Nanobody replacements against a ribonuclease P protein

How can a binder cover an oily patch ringed by positive charge? This site, on the ribonuclease P protein component from Microbulbifer, poses that problem: phenylalanines on a helix and aliphatic side chains on neighbouring strands lie among lysines and arginines. All structures and binding effects described here come from computer prediction, and none is measured.

Target sequence: MNTGQDRPDQSFGKTRRLLTADAFNAVFSEPQIKSAHPQAVLLARPSNQPCSRMGLVVAKKKIRLACDRNRFKRIAREAFRCHFAVHLPVDVVVIARPGAGEMDTAALHKMFGKLWRKLQKRVEQHLREAGAS

Starting nanobody: EVQLQASGGGLVQAGGSLRLSCAASGSTDGILAMAWYRQSPGKERELVAKSLTTLTISADSVKGRFTISNDAAKNTVDLQMNSLKPEDTAVYYCNAMEVRFYGDDEIIRWVWGQGTQVTVSS

Co-folded model of the target and the binder:
Amino acid sequence: MNTGQDRPDQSFGKTRRLLTADAFNAVFSEPQIKSAHPQAVLLARPSNQPCSRMGLVVAKKKIRLACDRNRFKRIAREAFRCHFAVHLPVDVVVIARPGAGEMDTAALHKMFGKLWRKLQKRVEQHLREAGAS
Amino acid sequence: EVQLQASGGGLVQAGGSLRLSCAASGSTDGILAMAWYRQSPGKERELVAKSLTTLTISADSVKGRFTISNDAAKNTVDLQMNSLKPEDTAVYYCNAMEVRFYGDDEIIRWVWGQGTQVTVSS
Repeated sequence: MNTGQDRPDQSFGKTRRLLTADAFNAVFSEPQIKSAHPQAVLLARPSNQPCSRMGLVVAKKKIRLACDRNRFKRIAREAFRCHFAVHLPVDVVVIARPGAGEMDTAALHKMFGKLWRKLQKRVEQHLREAGAS
Repeated sequence: EVQLQASGGGLVQAGGSLRLSCAASGSTDGILAMAWYRQSPGKERELVAKSLTTLTISADSVKGRFTISNDAAKNTVDLQMNSLKPEDTAVYYCNAMEVRFYGDDEIIRWVWGQGTQVTVSS
């Protein structure tokens, strides 16, 4: 749990989000860590930020209906908050793939739970190896 | 399994325009991003512009002059090049970033198209 000024609210939510094209491109150019499922891909790159941040790429081509895109985004963010450590200095991009819009809420929670936990293990290993060298 | 076909290069006078087009075929549902790079003689290949499905990114040297656009339904990405300068002379390469799955694992890889020559004469 974060202490002091690090309480969940709108301003902390924005500091946990990738907001610029340059931040997204940094992850896409060198995705050093990844976690994938047929309906979603997580790409990650170490950052100089004090906490982990996430961004979302949810194209209309991949999920046609706006309500389904919003549901996907909400569940991805909820799972990030629940399953991924705040203190890891990494930027993550979540990419929707075909078929994600047809998944119900329970399936999305199960998928993202697995994806975020797998990503965290891989990030932690990556950071240990980078610190050891 | 993804194949990229680039077209539209050629010779043009300074100040002119060209439109490059790149079409992806094969198993295209794994494509995460598409981009244009260029390589001038004696230099390393450099990013010109990249299309993420909701965002585009351009190199500073071409901002305001080059525009990348995509047609998600056709899996194409075009580079409109205006106000061309002799310094834009290069071989231009289309590129796609692709995810592939096998079992419980995955590969991220980059697929390159054939280069197309753009020559800008003074």

Numbering runs sequentially along each chain, without an antibody numbering scheme; CDR1, CDR2 and CDR3 are the nanobody's binding loops. Each round makes one replacement in the reference, the best design so far, beginning with the starting nanobody.

Round 1. The binder's T53, in CDR2, only grazes the target's V57, A59 and K62. Is T53→Y favourable or unfavourable for binding? Prediction: neither; it looks neutral, and the reference stands. The tyrosine lies against target A59 and K62 and hydrogen-bonds to the lysine, while binder E106 gains a hydrogen bond to the backbone of target A36. These additions bring no clear benefit, perhaps because a bond to a flexible lysine must compete with water.

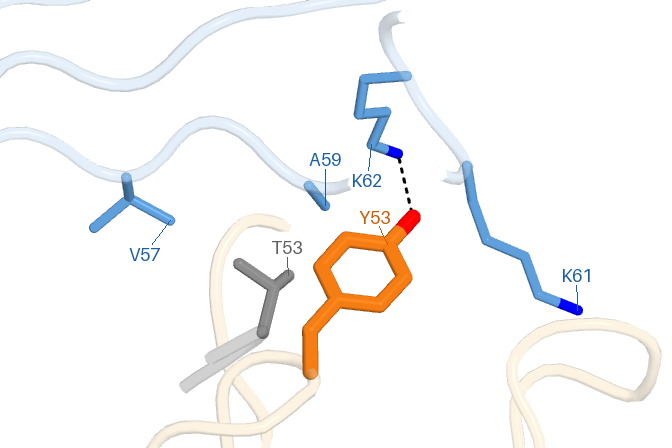
T53→Y beside target V57, A59, K61 and K62, with the old side chain grey, the new one orange and the target's residues blue. Each close-up shows one of several predicted models, with close polar atoms joined by dashes; some don't hold up in repeat predictions, and the text doesn't count them.

Round 2. The binder's G30, in CDR1, has no side chain and makes only faint contact with target R97. Does G30→N hurt binding? Prediction: no, it helps, and N30 enters the reference. The asparagine hydrogen-bonds to R97. A short, neutral amide is a natural partner for arginine, and this new bond probably accounts for the gain.

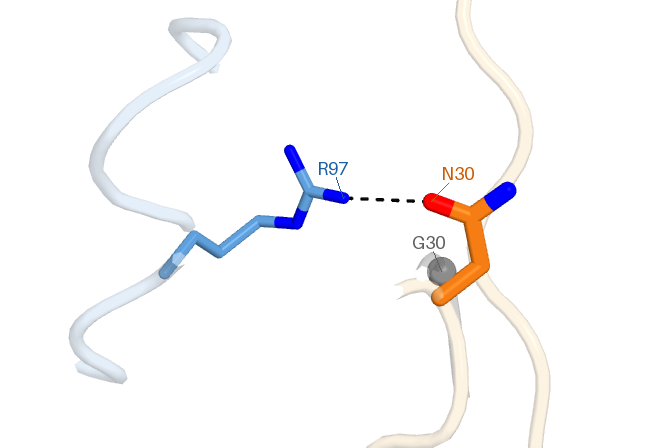
G30→N with target R97.

Round 3. In CDR3, the binder's F101 rests against target A36, H37, P38 and R97. Does F101→E represent an improvement in binding? Prediction: no, a large regression, and F101 stays. No reliable bound arrangement emerges, so there are no new contacts to read. Although an arginine is nearby, much of this spot is nonpolar, and stripping water from a carboxylate to place it there is probably costly.

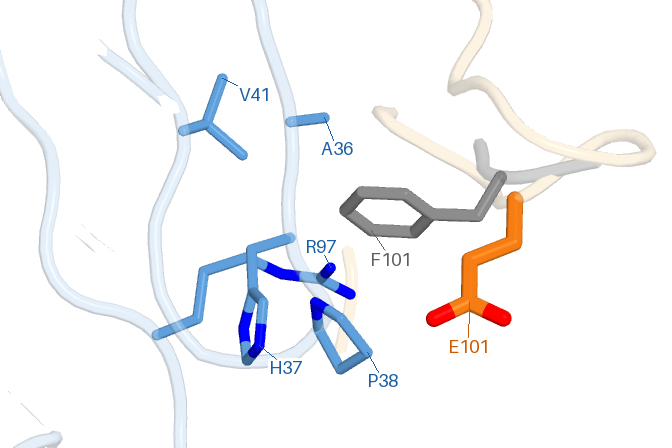
F101→E with target A36, H37, P38, V41 and R97.

Round 4. The binder's I57, in CDR2, sits against A21 and N25 on a target helix. Where does I57→Q land relative to the reference? Prediction: below it, so I57 is kept. Glutamine retains both contacts and adds hydrogen bonds to target D22 and N25. However, binder K50 shifts its hydrogen bond to the backbone of N25, and binder D105 loses a salt bridge to target R122. The new polar bonds apparently fail to repay these changes and the loss of a hydrophobic side chain.

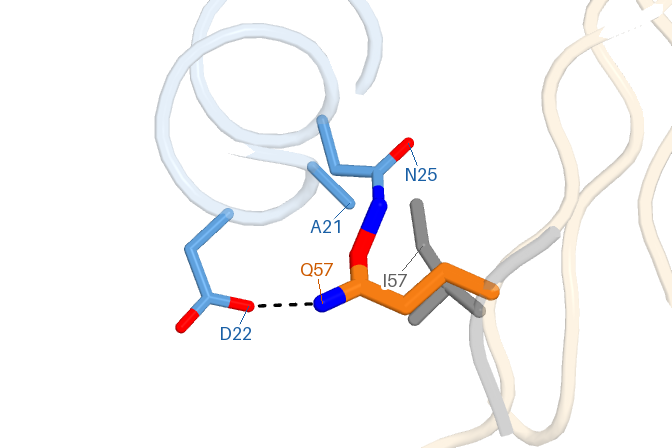
I57→Q with target A21, D22 and N25.

Round 5. The binder's L52, in CDR2, leans on target F28. Is complex formation favoured or disfavoured by L52→W? Prediction: disfavoured, and the reference is unchanged. Tryptophan spreads across target F24, N25, F28 and V57, but the salt bridge from binder D105 to target R122 disappears. The bulky ring may subtly disturb how the rest of the binder sits, outweighing its wider contact.

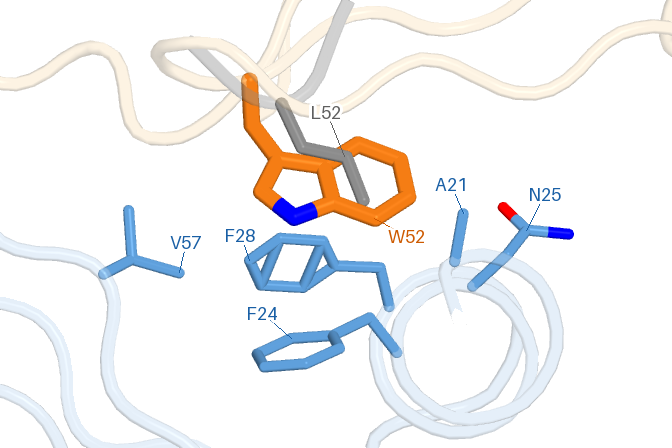
L52→W with target A21, F24, N25, F28 and V57.

Round 6. In the reference, CDR1 residue D29 lies against target P98. Is D29→E favourable or unfavourable for binding? Prediction: unfavourable, so D29 remains. The glutamate makes a backbone hydrogen bond to target R97 in place of that contact. Elsewhere, binder K50 loses its bond to target N25, and binder I57 and M97 leave target A21 and P31 respectively. The charge is the same, which suggests that the extra length is what fits poorly.

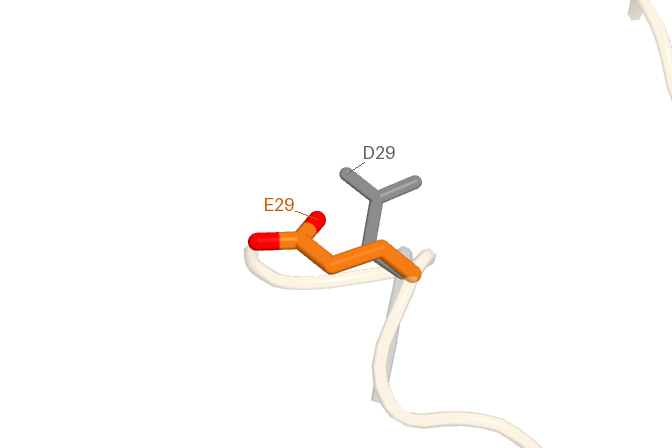
D29→E, with the old binder laid onto the new pose and no target residue near enough to draw.

Round 7. The binder's F101 covers target A36, H37, P38 and R97. Does F101→R hurt binding? Prediction: yes, it hurts badly, and the replacement is dropped. The model cannot place this variant on the target with confidence. Arginine would bring a positive charge next to target R97, but since glutamate also fares poorly, the likelier lesson is that neither charge suits this spot.

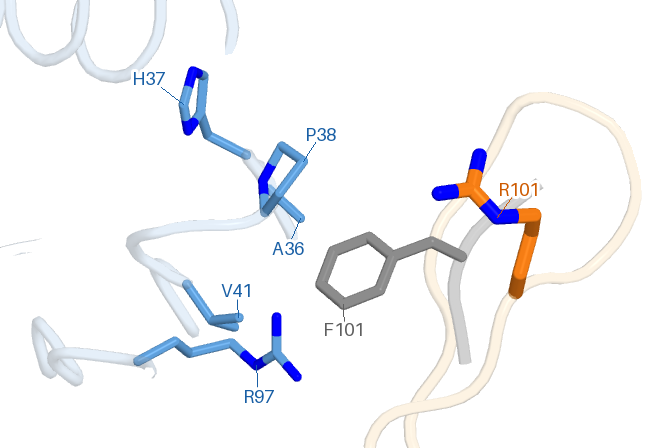
F101→R laid onto the earlier design's pose, with target A36, H37, P38, V41 and R97.

Round 8. The binder's N30 hydrogen-bonds to target R97. Does N30→R represent an improvement in binding? Prediction: no, a regression, and N30 stays. The arginine finds no lasting partner on the target. Binder D29 and L32 also lose their contacts with target P98 and I95, while binder L52 moves onto I95. Exchanging a hydrogen bond for like charges probably pushes CDR1 away.

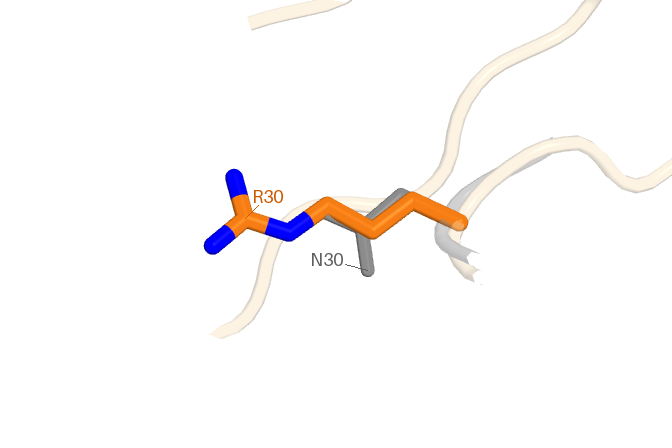
N30→R, with the old binder laid onto the new pose and no target residue near enough to draw.

Round 9. The binder's D29 offers a short acidic side chain and contacts target P98. Where does D29→Q land relative to the reference? Prediction: below it, and it is not carried forward. Glutamine merely brushes target R97, and the binder changes position: its N30 loses the bond to R97, and its L32 and A33 leave target I95 and F28. CDR2 picks up contacts with both, evidently without compensating. Glutamine and glutamate share an extra methylene, so length seems to matter whatever the charge.

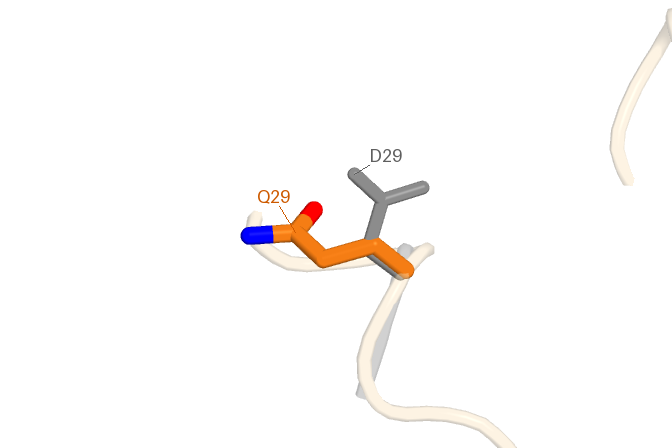
D29→Q, with the old binder laid onto the new pose and no target residue near enough to draw.

Round 10. The binder's L32, in CDR1, nestles against I95 on a target strand. Is complex formation favoured or disfavoured by L32→R? Prediction: strongly disfavoured, so L32 is retained. The prediction yields no dependable complex. A long, charged side chain is probably hard to accommodate on this hydrophobic surface, particularly with target K62 and R97 nearby.

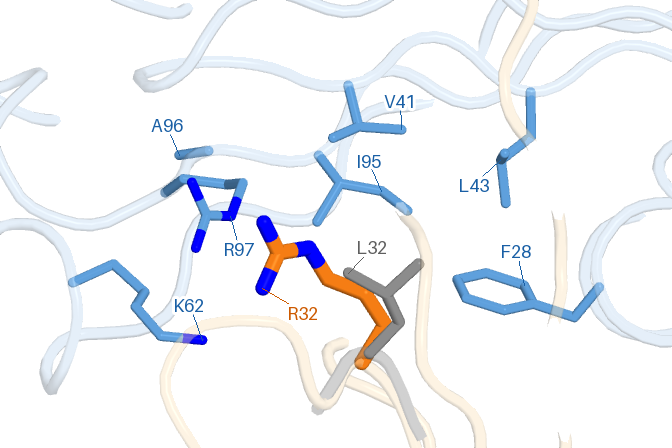
L32→R laid onto the earlier design's pose, with target F28, V41, L43, K62, I95, A96 and R97.

Round 11. The binder's L52 makes a hydrophobic contact with target F28. Is L52→V favourable or unfavourable for binding? Prediction: unfavourable, and the reference stands. Valine still touches F28 and also meets target V57, so the contacts do not explain the decline. With both a larger and a smaller side chain doing worse, leucine's size and shape may simply fit better.

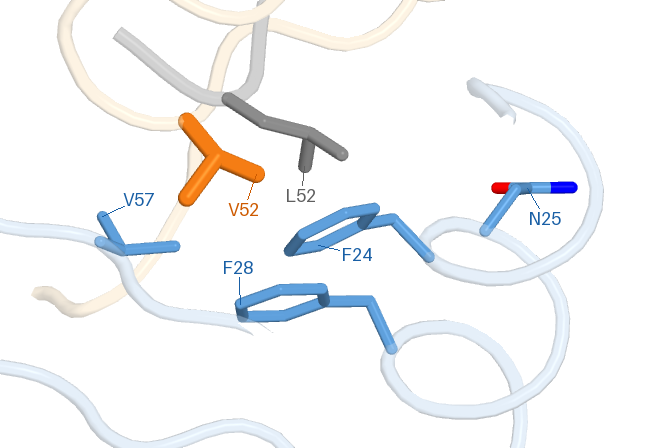
L52→V with target F24, N25, F28 and V57.

Round 12. The ring of binder F101 meets target A36, H37, P38 and R97. Does F101→Y hurt binding? Prediction: yes, severely, and F101 stays. Adding just a hydroxyl leaves the model without a credible docking arrangement. That group may lack room or a hydrogen-bonding partner. Together with glutamate and arginine, this suggests a spot that tolerates polar groups poorly.

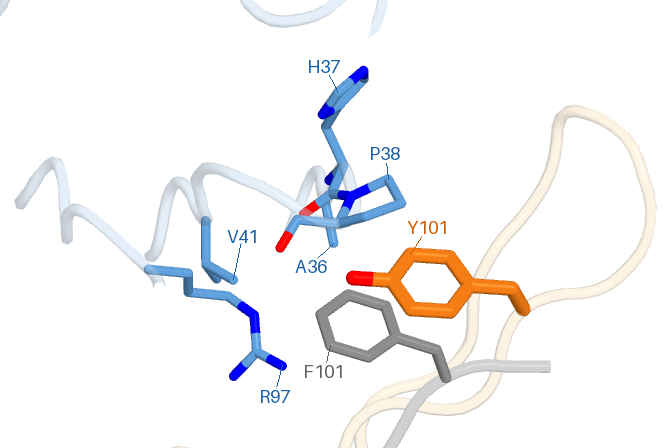
F101→Y with target A36, H37, P38, V41 and R97.

Round 13. The binder's L32 contacts target I95. Does L32→I represent an improvement in binding? Prediction: no, a regression, so the leucine is kept. Isoleucine meets target V41 instead, and the binder settles differently, with its L52 taking over I95. Binder D29 leaves target P98, and binder N30 loses its bond to target R97. Hydrophobicity alone seems insufficient here: branching closer to the backbone may change how CDR1 sits.

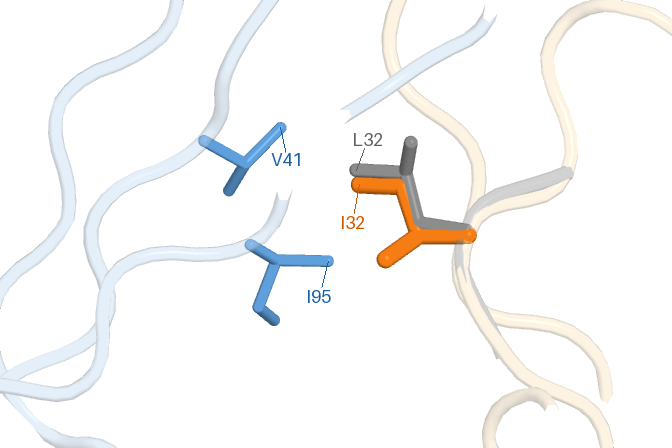
L32→I, with the old binder laid onto the new pose, beside target V41 and I95.

Round 14. In the current reference, binder T53 rests on target A59. Where does T53→E land relative to the reference? Prediction: on par, and T53 stays. Glutamate forms a salt bridge with target K62, but the binder shifts, giving up the bond from its N30 to target R97 and the contact of its L32 with target I95. Gains and losses may cancel. As with tyrosine, reaching K62 brings no net predicted advantage.

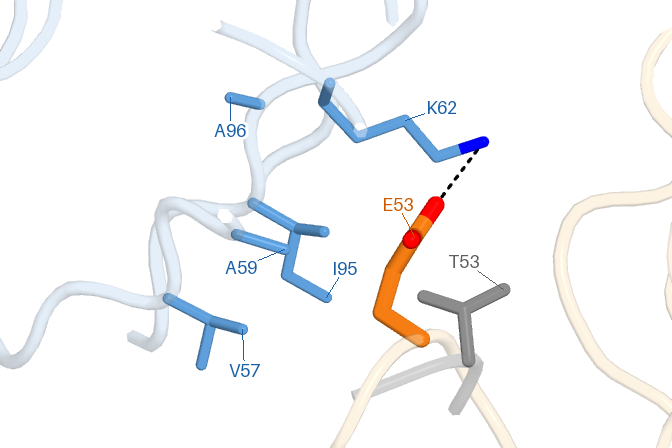
T53→E, with the old binder laid onto the new pose, beside target V57, A59, K62, I95 and A96.

Round 15. The binder's F101 still spans target A36, H37, P38 and R97. Is complex formation favoured or disfavoured by F101→I? Prediction: strongly favoured, and I101 joins N30 in the reference. Isoleucine keeps A36 and R97 but lets go of H37 and P38, while binder M97 and I108 lose contact with target P31 and L43. These losses do not explain the gain. A compact, wholly nonpolar side chain may fit more comfortably than the ring, without the polarity of the other replacements tried here.

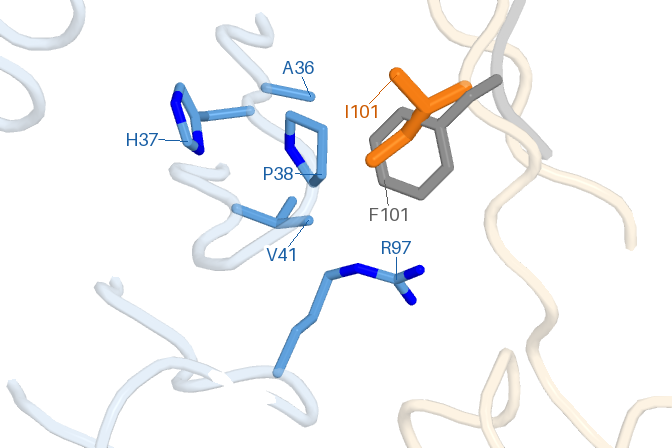
F101→I with target A36, H37, P38, V41 and R97.

Round 16. In this reference, binder T53 lies at the very edge of contact with target V57 and A59. Is T53→G favourable or unfavourable for binding? Prediction: favourable, and G53 is carried forward. Glycine only skims V57, so no new contact accounts for the result. Its flexibility, or the space it frees, may let CDR2 settle better. That would be consistent with larger side chains adding contacts here without benefit.

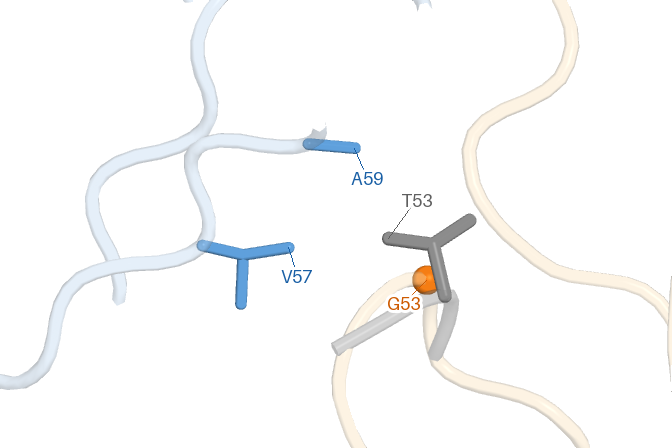
T53→G with target V57 and A59.

Round 17. The binder's A33, in CDR1, sets its methyl group against target F28. Does A33→F hurt binding? Prediction: yes, it hurts greatly, and A33 remains. The new ring also contacts F28, but binder M97 loses that residue, binder L52 loses target F24, and binder D104 loses its backbone hydrogen bond to target R122. The ring probably crowds a surface that its neighbours already cover.

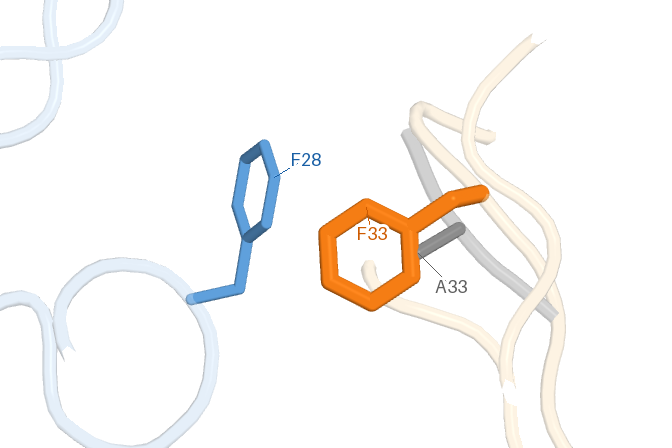
A33→F with target F28.

The best design overall is the reference from round 16, carrying G30→N, T53→G and F101→I. Its interface is modelled with confidence, and it is predicted to bind far better than the starting nanobody.

Final nanobody: EVQLQASGGGLVQAGGSLRLSCAASGSTDNILAMAWYRQSPGKERELVAKSLGTLTISADSVKGRFTISNDAAKNTVDLQMNSLKPEDTAVYYCNAMEVRIYGDDEIIRWVWGQGTQVTVSS

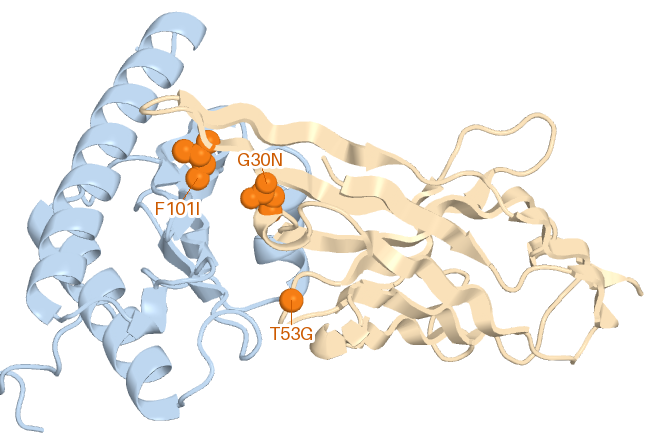
The whole final complex, with the target pale blue, the binder pale orange and the side chains that differ from the start as orange spheres.

What does this target want from a binder? The predictions favour closely fitted nonpolar side chains at the centre. Binder A33, L52 and M97 share target F28, binder L32 meets target I95, and binder L55 and I57 lie along the target helix. Leucine is preferred at 32 and 52, a small residue at 33, and isoleucine at 57. At binder position 101, against target A36 and R97, compact isoleucine gives the largest predicted gain.

Around that centre, the predictions favour short polar side chains in CDR1, with D29 by target P98 and N30 bonded to target R97, and glycine at 53 in CDR2. Binder K50 bonds to target N25 and S29, framework N75 to target K61, and D104 and E106 to target R122, though none of these binder positions is varied here.

The predictions argue against charged or hydroxyl-bearing side chains at binder position 101, arginine at 30 or 32, longer side chains at 29, and bulky rings at 33 or 52. They favour a fit that preserves the surrounding interface over simply adding contacts.